Side-chain swaps in a minibinder against a death-on-curing family toxin

The target is a type II toxin-antitoxin system death-on-curing family toxin from Actinomycetes: MSSAAVIYLDASLIVEITTLTLRQNEQDDAVVRDYGLLESAAHRPRSSSFGVEHYPGLFDKAAALMQSLARNHVFVDGNKRAAWNCTATFLEVNGAPLIEPVDQDRAEAFVLDVATGSLGDIEDIATALRTFHAAG

The starting design is a 78-residue minibinder: MALEEFLRYVRESSPEYEEYARLFRRLYAALEERFREEVGEEPSEEERRRFERFVYPFMIRIFLLFEGLRGGDNRRRR

Here is the predicted structure of the unmutated complex.
Amino acid sequence: MSSAAVIYLDASLIVEITTLTLRQNEQDDAVVRDYGLLESAAHRPRSSSFGVEHYPGLFDKAAALMQSLARNHVFVDGNKRAAWNCTATFLEVNGAPLIEPVDQDRAEAFVLDVATGSLGDIEDIATALRTFHAAG
Amino acid sequence: MALEEFLRYVRESSPEYEEYARLFRRLYAALEERFREEVGEEPSEEERRRFERFVYPFMIRIFLLFEGLRGGDNRRRR
């Protein structure tokens, strides 16, 4: 029964993933530029109105997280890498593993498209994310 | 224990061990909680073994994902 509760990344875990990513590039810990935007990004995948989730599917939730982190400038630096790494982690932890090996050039191009707005709608981002998933 | 075995491997493989350890302890705990929701608060030894076999590849996949981004693609931030 895989309809159990979705595991969401809270704000502190998003910061930890981003810090790891930055340190791997010989940079310092993540610096949050806007804590309100961080909390909003962490919450967005589970957001609802009147008991109806705004993002009911797993990939819709992942797309909402991706868009928020890629575009809203939560961090001083590392927003694109945070968006990809957090979204990939979210999918993996919820049973949607990525195709191995991940095509890093394709992933980078995808994140850039989301960050620039070339790929802007949640539905389109979710569709693209599904192409990275190892559906079997 | 898959978590401790994995973290031993990470310590030998990455200077960012402390950051990885914090991340993976939290991810492991979240997956374990979900597992207990599915099988019960007192999993059998066989159920625990199956969980350990499932979770180890997951941790390796995430670790390799992060290490792969380190492997050169990061020099260009375009």

The binder's second helix lies along the target's D10 to Q24 stretch and reaches I7, T89 and V93. Its third helix meets target residues including L20, N85, T89 and E92, and a loop follows as its tail. Nothing here comes from experiment: structures and binding effects alike are computational predictions. Each step makes a swap in the working design, the best binder so far, and is judged against it.

1. What does R70→N do in the binder's tail? The swap is predicted to be tolerated, and the working design stays as it is. Arginine rests against target Q24; asparagine keeps that contact and adds a hydrogen bond to it, with no apparent benefit.

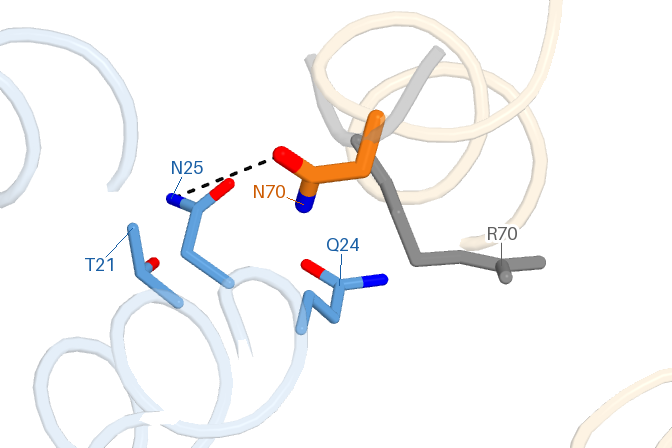
R70→N, with the old side chain gray, the new one orange, and target T21, Q24 and N25 blue. Here and below, any dashes link polar atoms that lie close in one sampled model; the description keeps to bonds found in a majority of the models.

2. How does I62→N fare in the third helix? It is predicted to bind far worse, so isoleucine stays. Binder I62 sits against target T89 and E92, whereas the variant cannot be placed reliably. A polar amide is probably a poor substitute for a nonpolar side chain enclosed between helices.

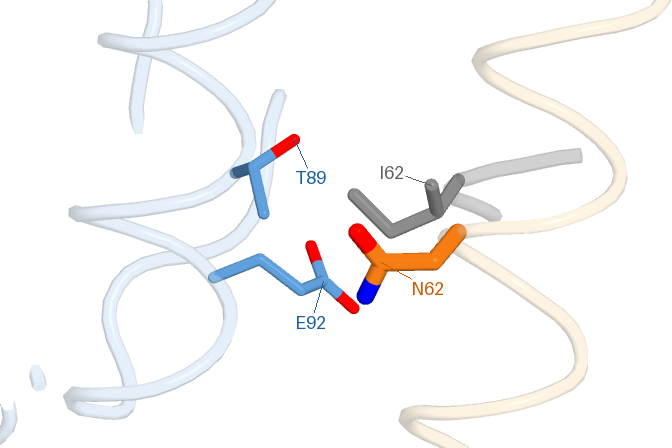
I62→N beside target T89 and E92.

3. What follows from Y20→N in the second helix? Predicted affinity decreases sharply, and the swap is dropped. Tyrosine lies against target L20 and hydrogen-bonds to target Q24. The variant has no dependable modelled position, but asparagine is plausibly too short to do both jobs.

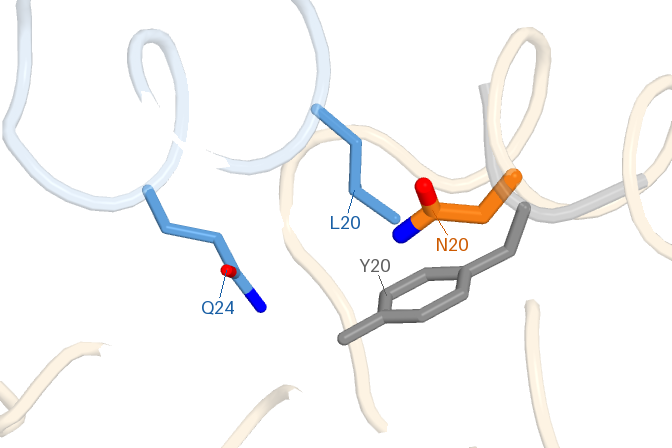
Y20→N near target L20 and Q24, with the variant laid onto the earlier pose.

4. Does R77→Y, near the binder's end, make a difference? Predicted binding is about the same, and arginine remains. A salt bridge to target D77 gives way to contacts with target R81 and E108, including a hydrogen bond to the latter's backbone. Elsewhere, binder R26 leaves target L13 and binder F58 leaves target V93, so gains and losses may cancel.

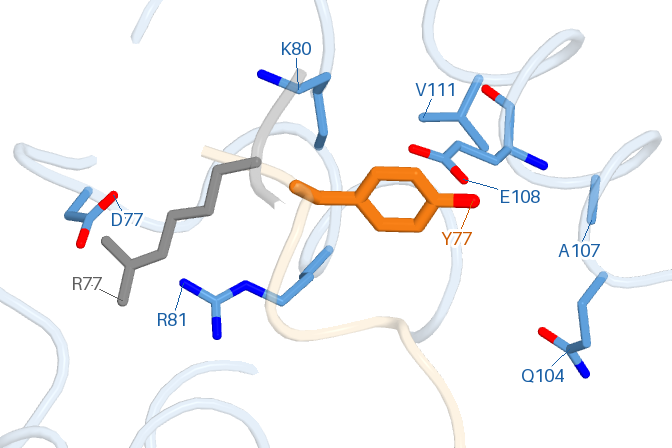
R77→Y among target residues including D77, R81 and E108.

5. What happens with E38→Q in the second helix? The variant comes out behind in the prediction and is set aside. Glutamate only grazes target M1 and A4, and the glutamine variant's placement is uncertain. Those faint contacts do not explain the cost of removing the charge.

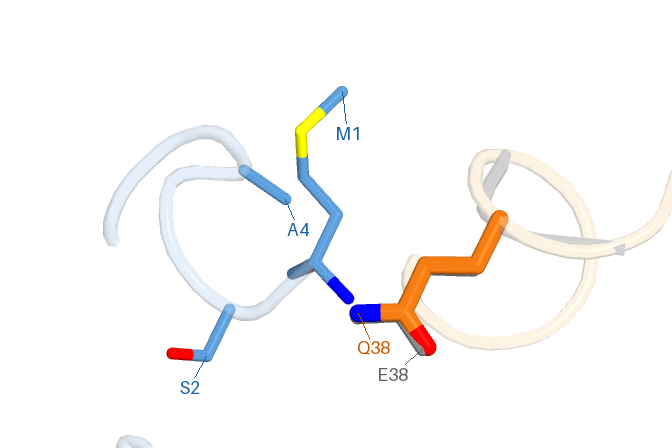
E38→Q near target M1, S2 and A4, with the variant laid onto the earlier pose.

6. And L27→Q, in the same helix? This swap is predicted to be damaging, so leucine is kept. Leucine touches target T89, while the variant yields no trustworthy arrangement. Glutamine's amide likely pays a price for leaving water that leucine's hydrocarbon does not.

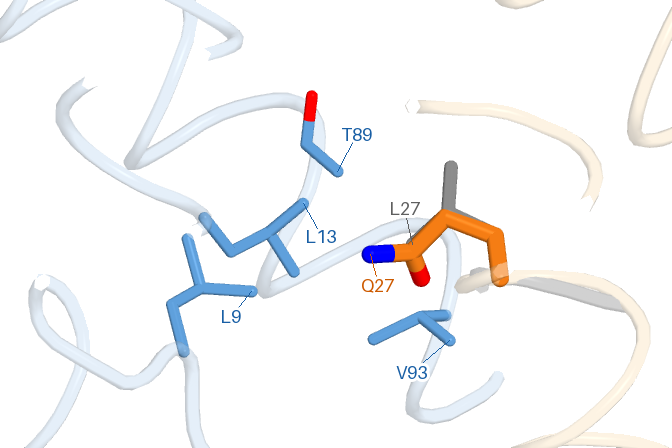
L27→Q near target L9, L13, T89 and V93, with the variant laid onto the earlier pose.

7. What is the effect of D73→L in the tail? It is predicted to bind far better and becomes the working design. Aspartate merely brushes target E108. Leucine nestles against target R81, W84, A107 and E108, with a backbone hydrogen bond to N85. It probably helps by covering a nonpolar patch and removing a negative charge near a glutamate. Binder R70 also moves from target Q24 to target E92, L98 and E100, while binder E19 loses its salt bridge to target R23.

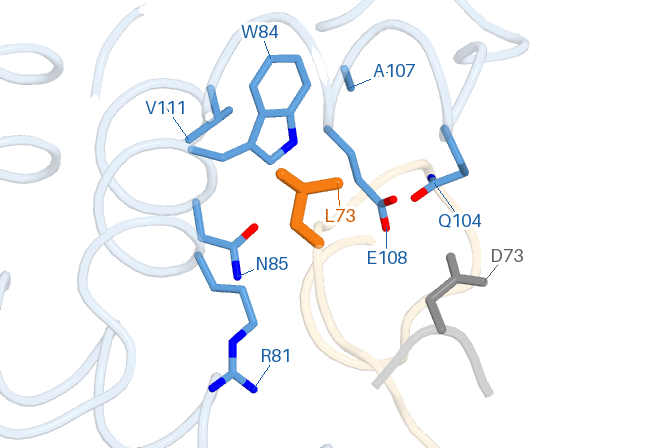
D73→L near target R81, W84, N85, A107 and E108, with the old binder laid onto the new pose.

8. How does the tail now respond to R70→I? Predicted affinity decreases, and arginine is retained. Isoleucine still touches target E100 but cannot make arginine's salt bridges to target E92 and E100 or its hydrogen bond to the L98 backbone. Binder G71 and L73 lose contacts too, suggesting that arginine steadies the tail in this design.

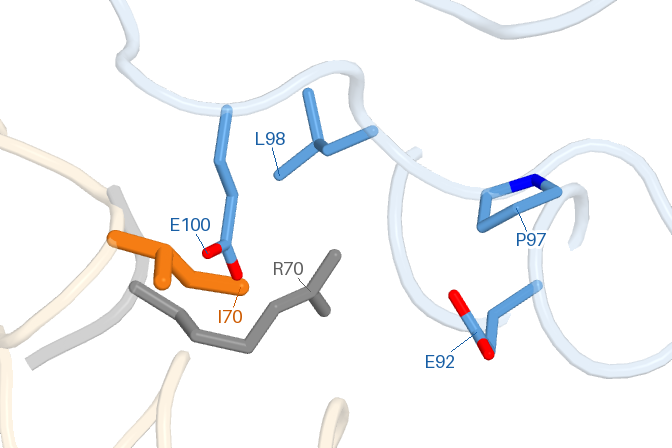
R70→I beside target E92, P97, L98 and E100.

9. Where does F58→I, in the third helix, leave the design? It comes out ahead in the prediction and is carried forward. Phenylalanine contacts target E92 and V93, isoleucine only V93. The smaller side chain may let the helices settle together more easily: binder R61 now reaches target P97, and binder E19 regains its salt bridge to target R23 as binder E16 loses its own.

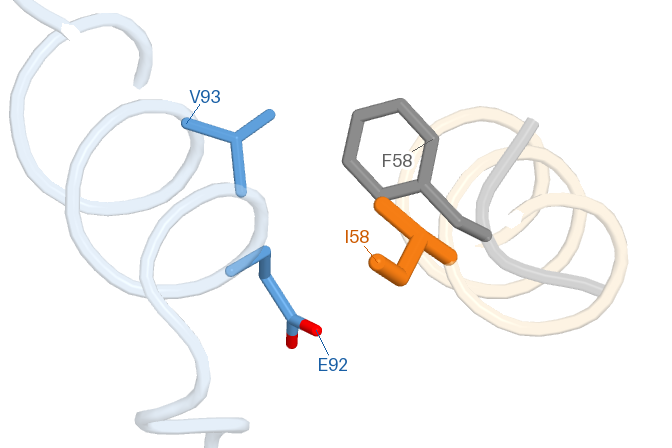
F58→I beside target E92 and V93.

10. What about I62→F, a turn further along? The swap is predicted to be severely damaging and is discarded. Contact shifts from target E92 to T89, while binder L27 loses T89 and binder R34 loses target A4. The ring probably crowds this space. Taken with the asparagine result, that suggests size and nonpolar character both matter.

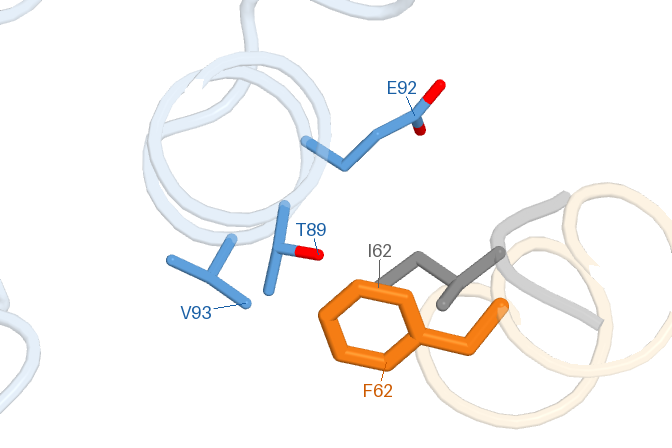
I62→F beside target T89, E92 and V93.

11. Does R78→N matter at the binder's last residue? Predicted affinity is essentially unchanged, and the swap is not adopted. Neither side chain holds a lasting contact with the target, as might be expected of a mobile chain end.

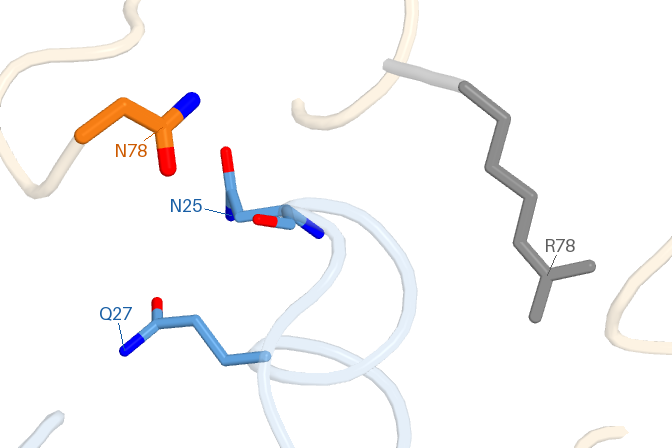
R78→N near target N25 and Q27, with the old binder laid onto the new pose.

12. What comes of R26→E in the second helix? The variant is predicted to bind worse, so arginine stays. Arginine forms salt bridges with target D10 and E16. Glutamate keeps the hydrogen bond to target S12 and makes one to the target's L13 backbone, but it puts a negative charge beside both acidic residues. Repulsion in place of attraction is the likely cost.

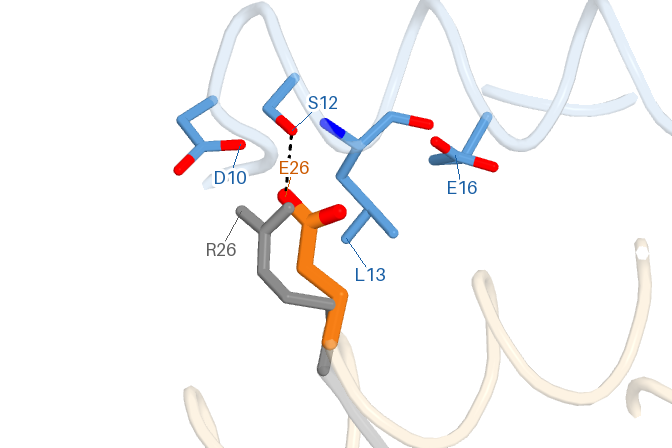
R26→E beside target D10, S12, L13 and E16.

13. How does N74→H play out in the tail? It comes out level in the prediction, leaving the working design unchanged. Asparagine has no stable partner, while histidine brings backbone hydrogen bonds with target R81 and E108. Such bonds on an exposed loop may do little more than replace bonds to water.

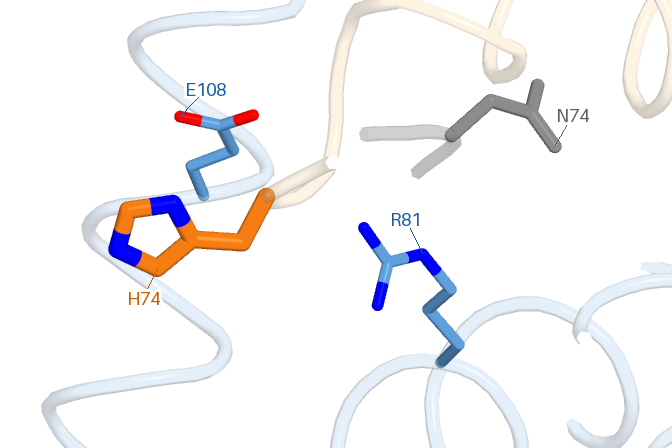
N74→H near target R81 and E108, with the old binder laid onto the new pose.

14. What does Y20→M do in the second helix? Predicted affinity decreases greatly, and tyrosine is kept. Methionine preserves contact with target L20 but loses the hydrogen bond to target Q24, and new contacts from binder L31, R61 and F66 do not compensate. Since asparagine also falls far behind, the position seems to favor tyrosine's broad ring, its hydroxyl, or both.

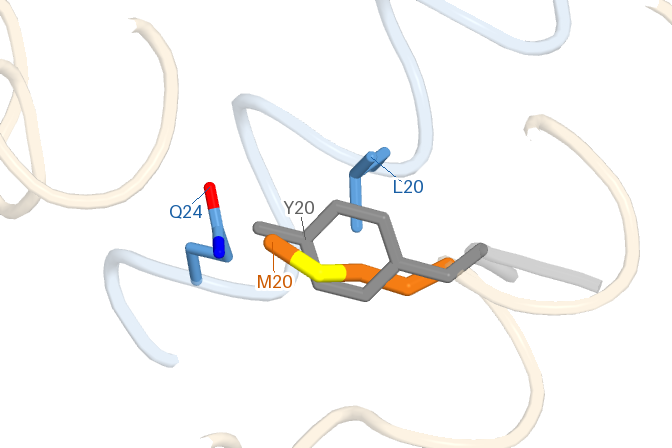
Y20→M beside target L20 and Q24.

15. How does R61→W fare in the third helix? It is predicted to bind much worse and goes no further. Arginine lies against target E92 and P97 and forms a salt bridge with E92. Tryptophan touches target E92 and E100 but offers only a hydrogen bond in place of the charge pair, probably a poor trade on this acidic surface. Binder E19 also ends up near the like charges of target E16 and D29.

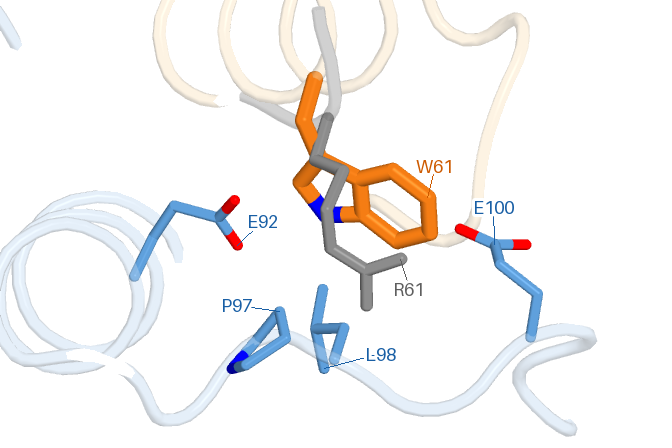
R61→W beside target E92, P97, L98 and E100.

16. What follows from F66→L in the same helix? The swap is predicted to be advantageous and joins the working design. Leucine gives up target I17 but keeps target L20, N85 and the backbone hydrogen bond to Q24. Among other shifts, binder I58 reaches target E92, binder E16 regains its salt bridge to target R23, and binder E67 loses its hydrogen bond to target Q24. A less bulky residue may fit more comfortably, though the contacts give no clear reason.

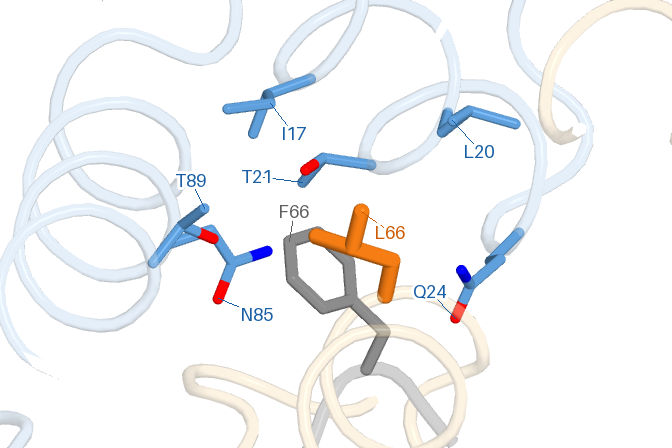
F66→L among target residues including I17, L20, Q24 and N85.

17. What does R70→A do in the tail of this design? It is predicted to be tolerated, with no gain to carry forward. By now arginine only skims target E100, as does alanine. The salt bridges at stake in step 8 are already absent, which may be why shortening the side chain costs so little.

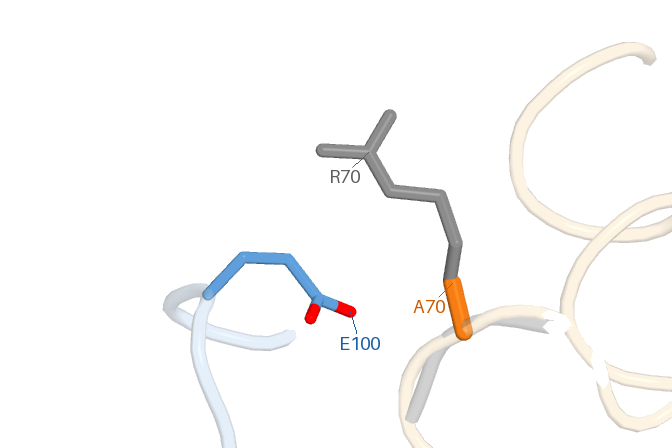
R70→A beside target E100.

18. And R70→L at the same spot? Predicted affinity holds about steady, so arginine remains. Leucine makes fuller contact with target E100 than arginine does, and binder L65 reaches target A88. A hydrocarbon resting on a charged surface residue presumably has little to offer.

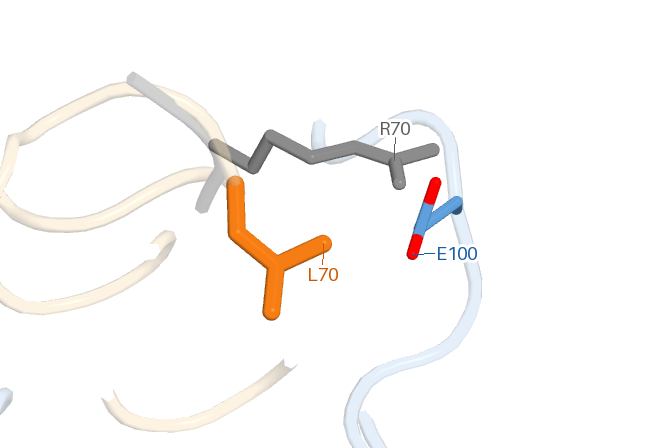
R70→L beside target E100.

19. Does E67→N, in the third helix, change anything? The variant is predicted to bind about as well and is not taken up. Both side chains make only glancing contact with target Q24, so there seems to be little to gain or lose.

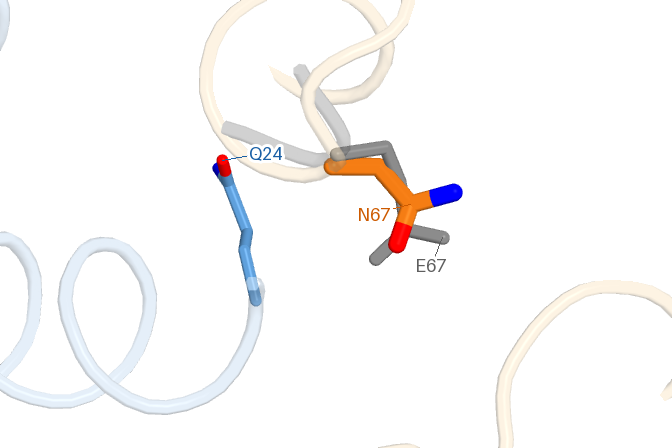
E67→N beside target Q24.

The best design overall, from step 16, carries D73→L, F58→I and F66→L and is predicted to bind far better than the start, with a confidently modelled interface: MALEEFLRYVRESSPEYEEYARLFRRLYAALEERFREEVGEEPSEEERRRFERFVYPIMIRIFLLLEGLRGGLNRRRR

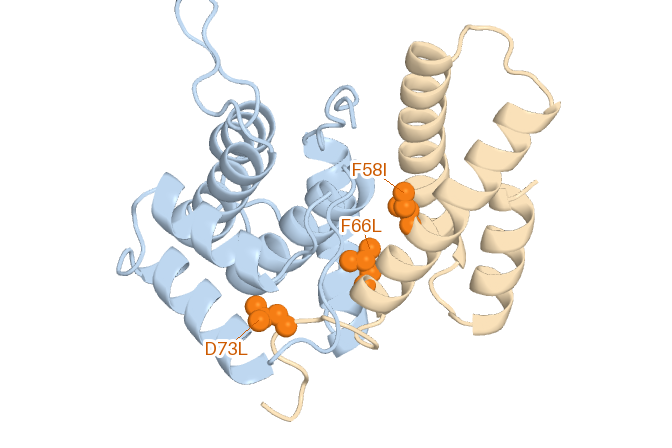
The final complex, with the target pale blue, the binder pale orange, and the side chains that differ from the start as orange spheres.

The predictions favor a binder that covers this target's nonpolar patches with moderately sized aliphatic side chains. Leucine at binder position 73, against target R81, W84, A107 and V111, brings the largest predicted gain. Isoleucine at 58 and 62 and leucine at 66 each come out ahead of phenylalanine, and leucine is preferred to glutamine at 27. Binder position 20, beside target L20, instead favors tyrosine, even though its hydrogen bond to target Q24 is absent from the final model.

Around these contacts, the predictions favor arginine facing acidic residues: binder R26 near target D10 and E16, and binder R61 at target E92. They also prefer glutamate to glutamine at binder position 38, for unclear reasons. The swaps tried at binder positions 67, 74, 77 and 78 make little difference, and position 70 appears to matter only when its arginine forms salt bridges. The changes to avoid, by these predictions, are polar amides at 27 or 62, bulky rings at 61 or 62, a negative charge at 26, and the loss of tyrosine at 20.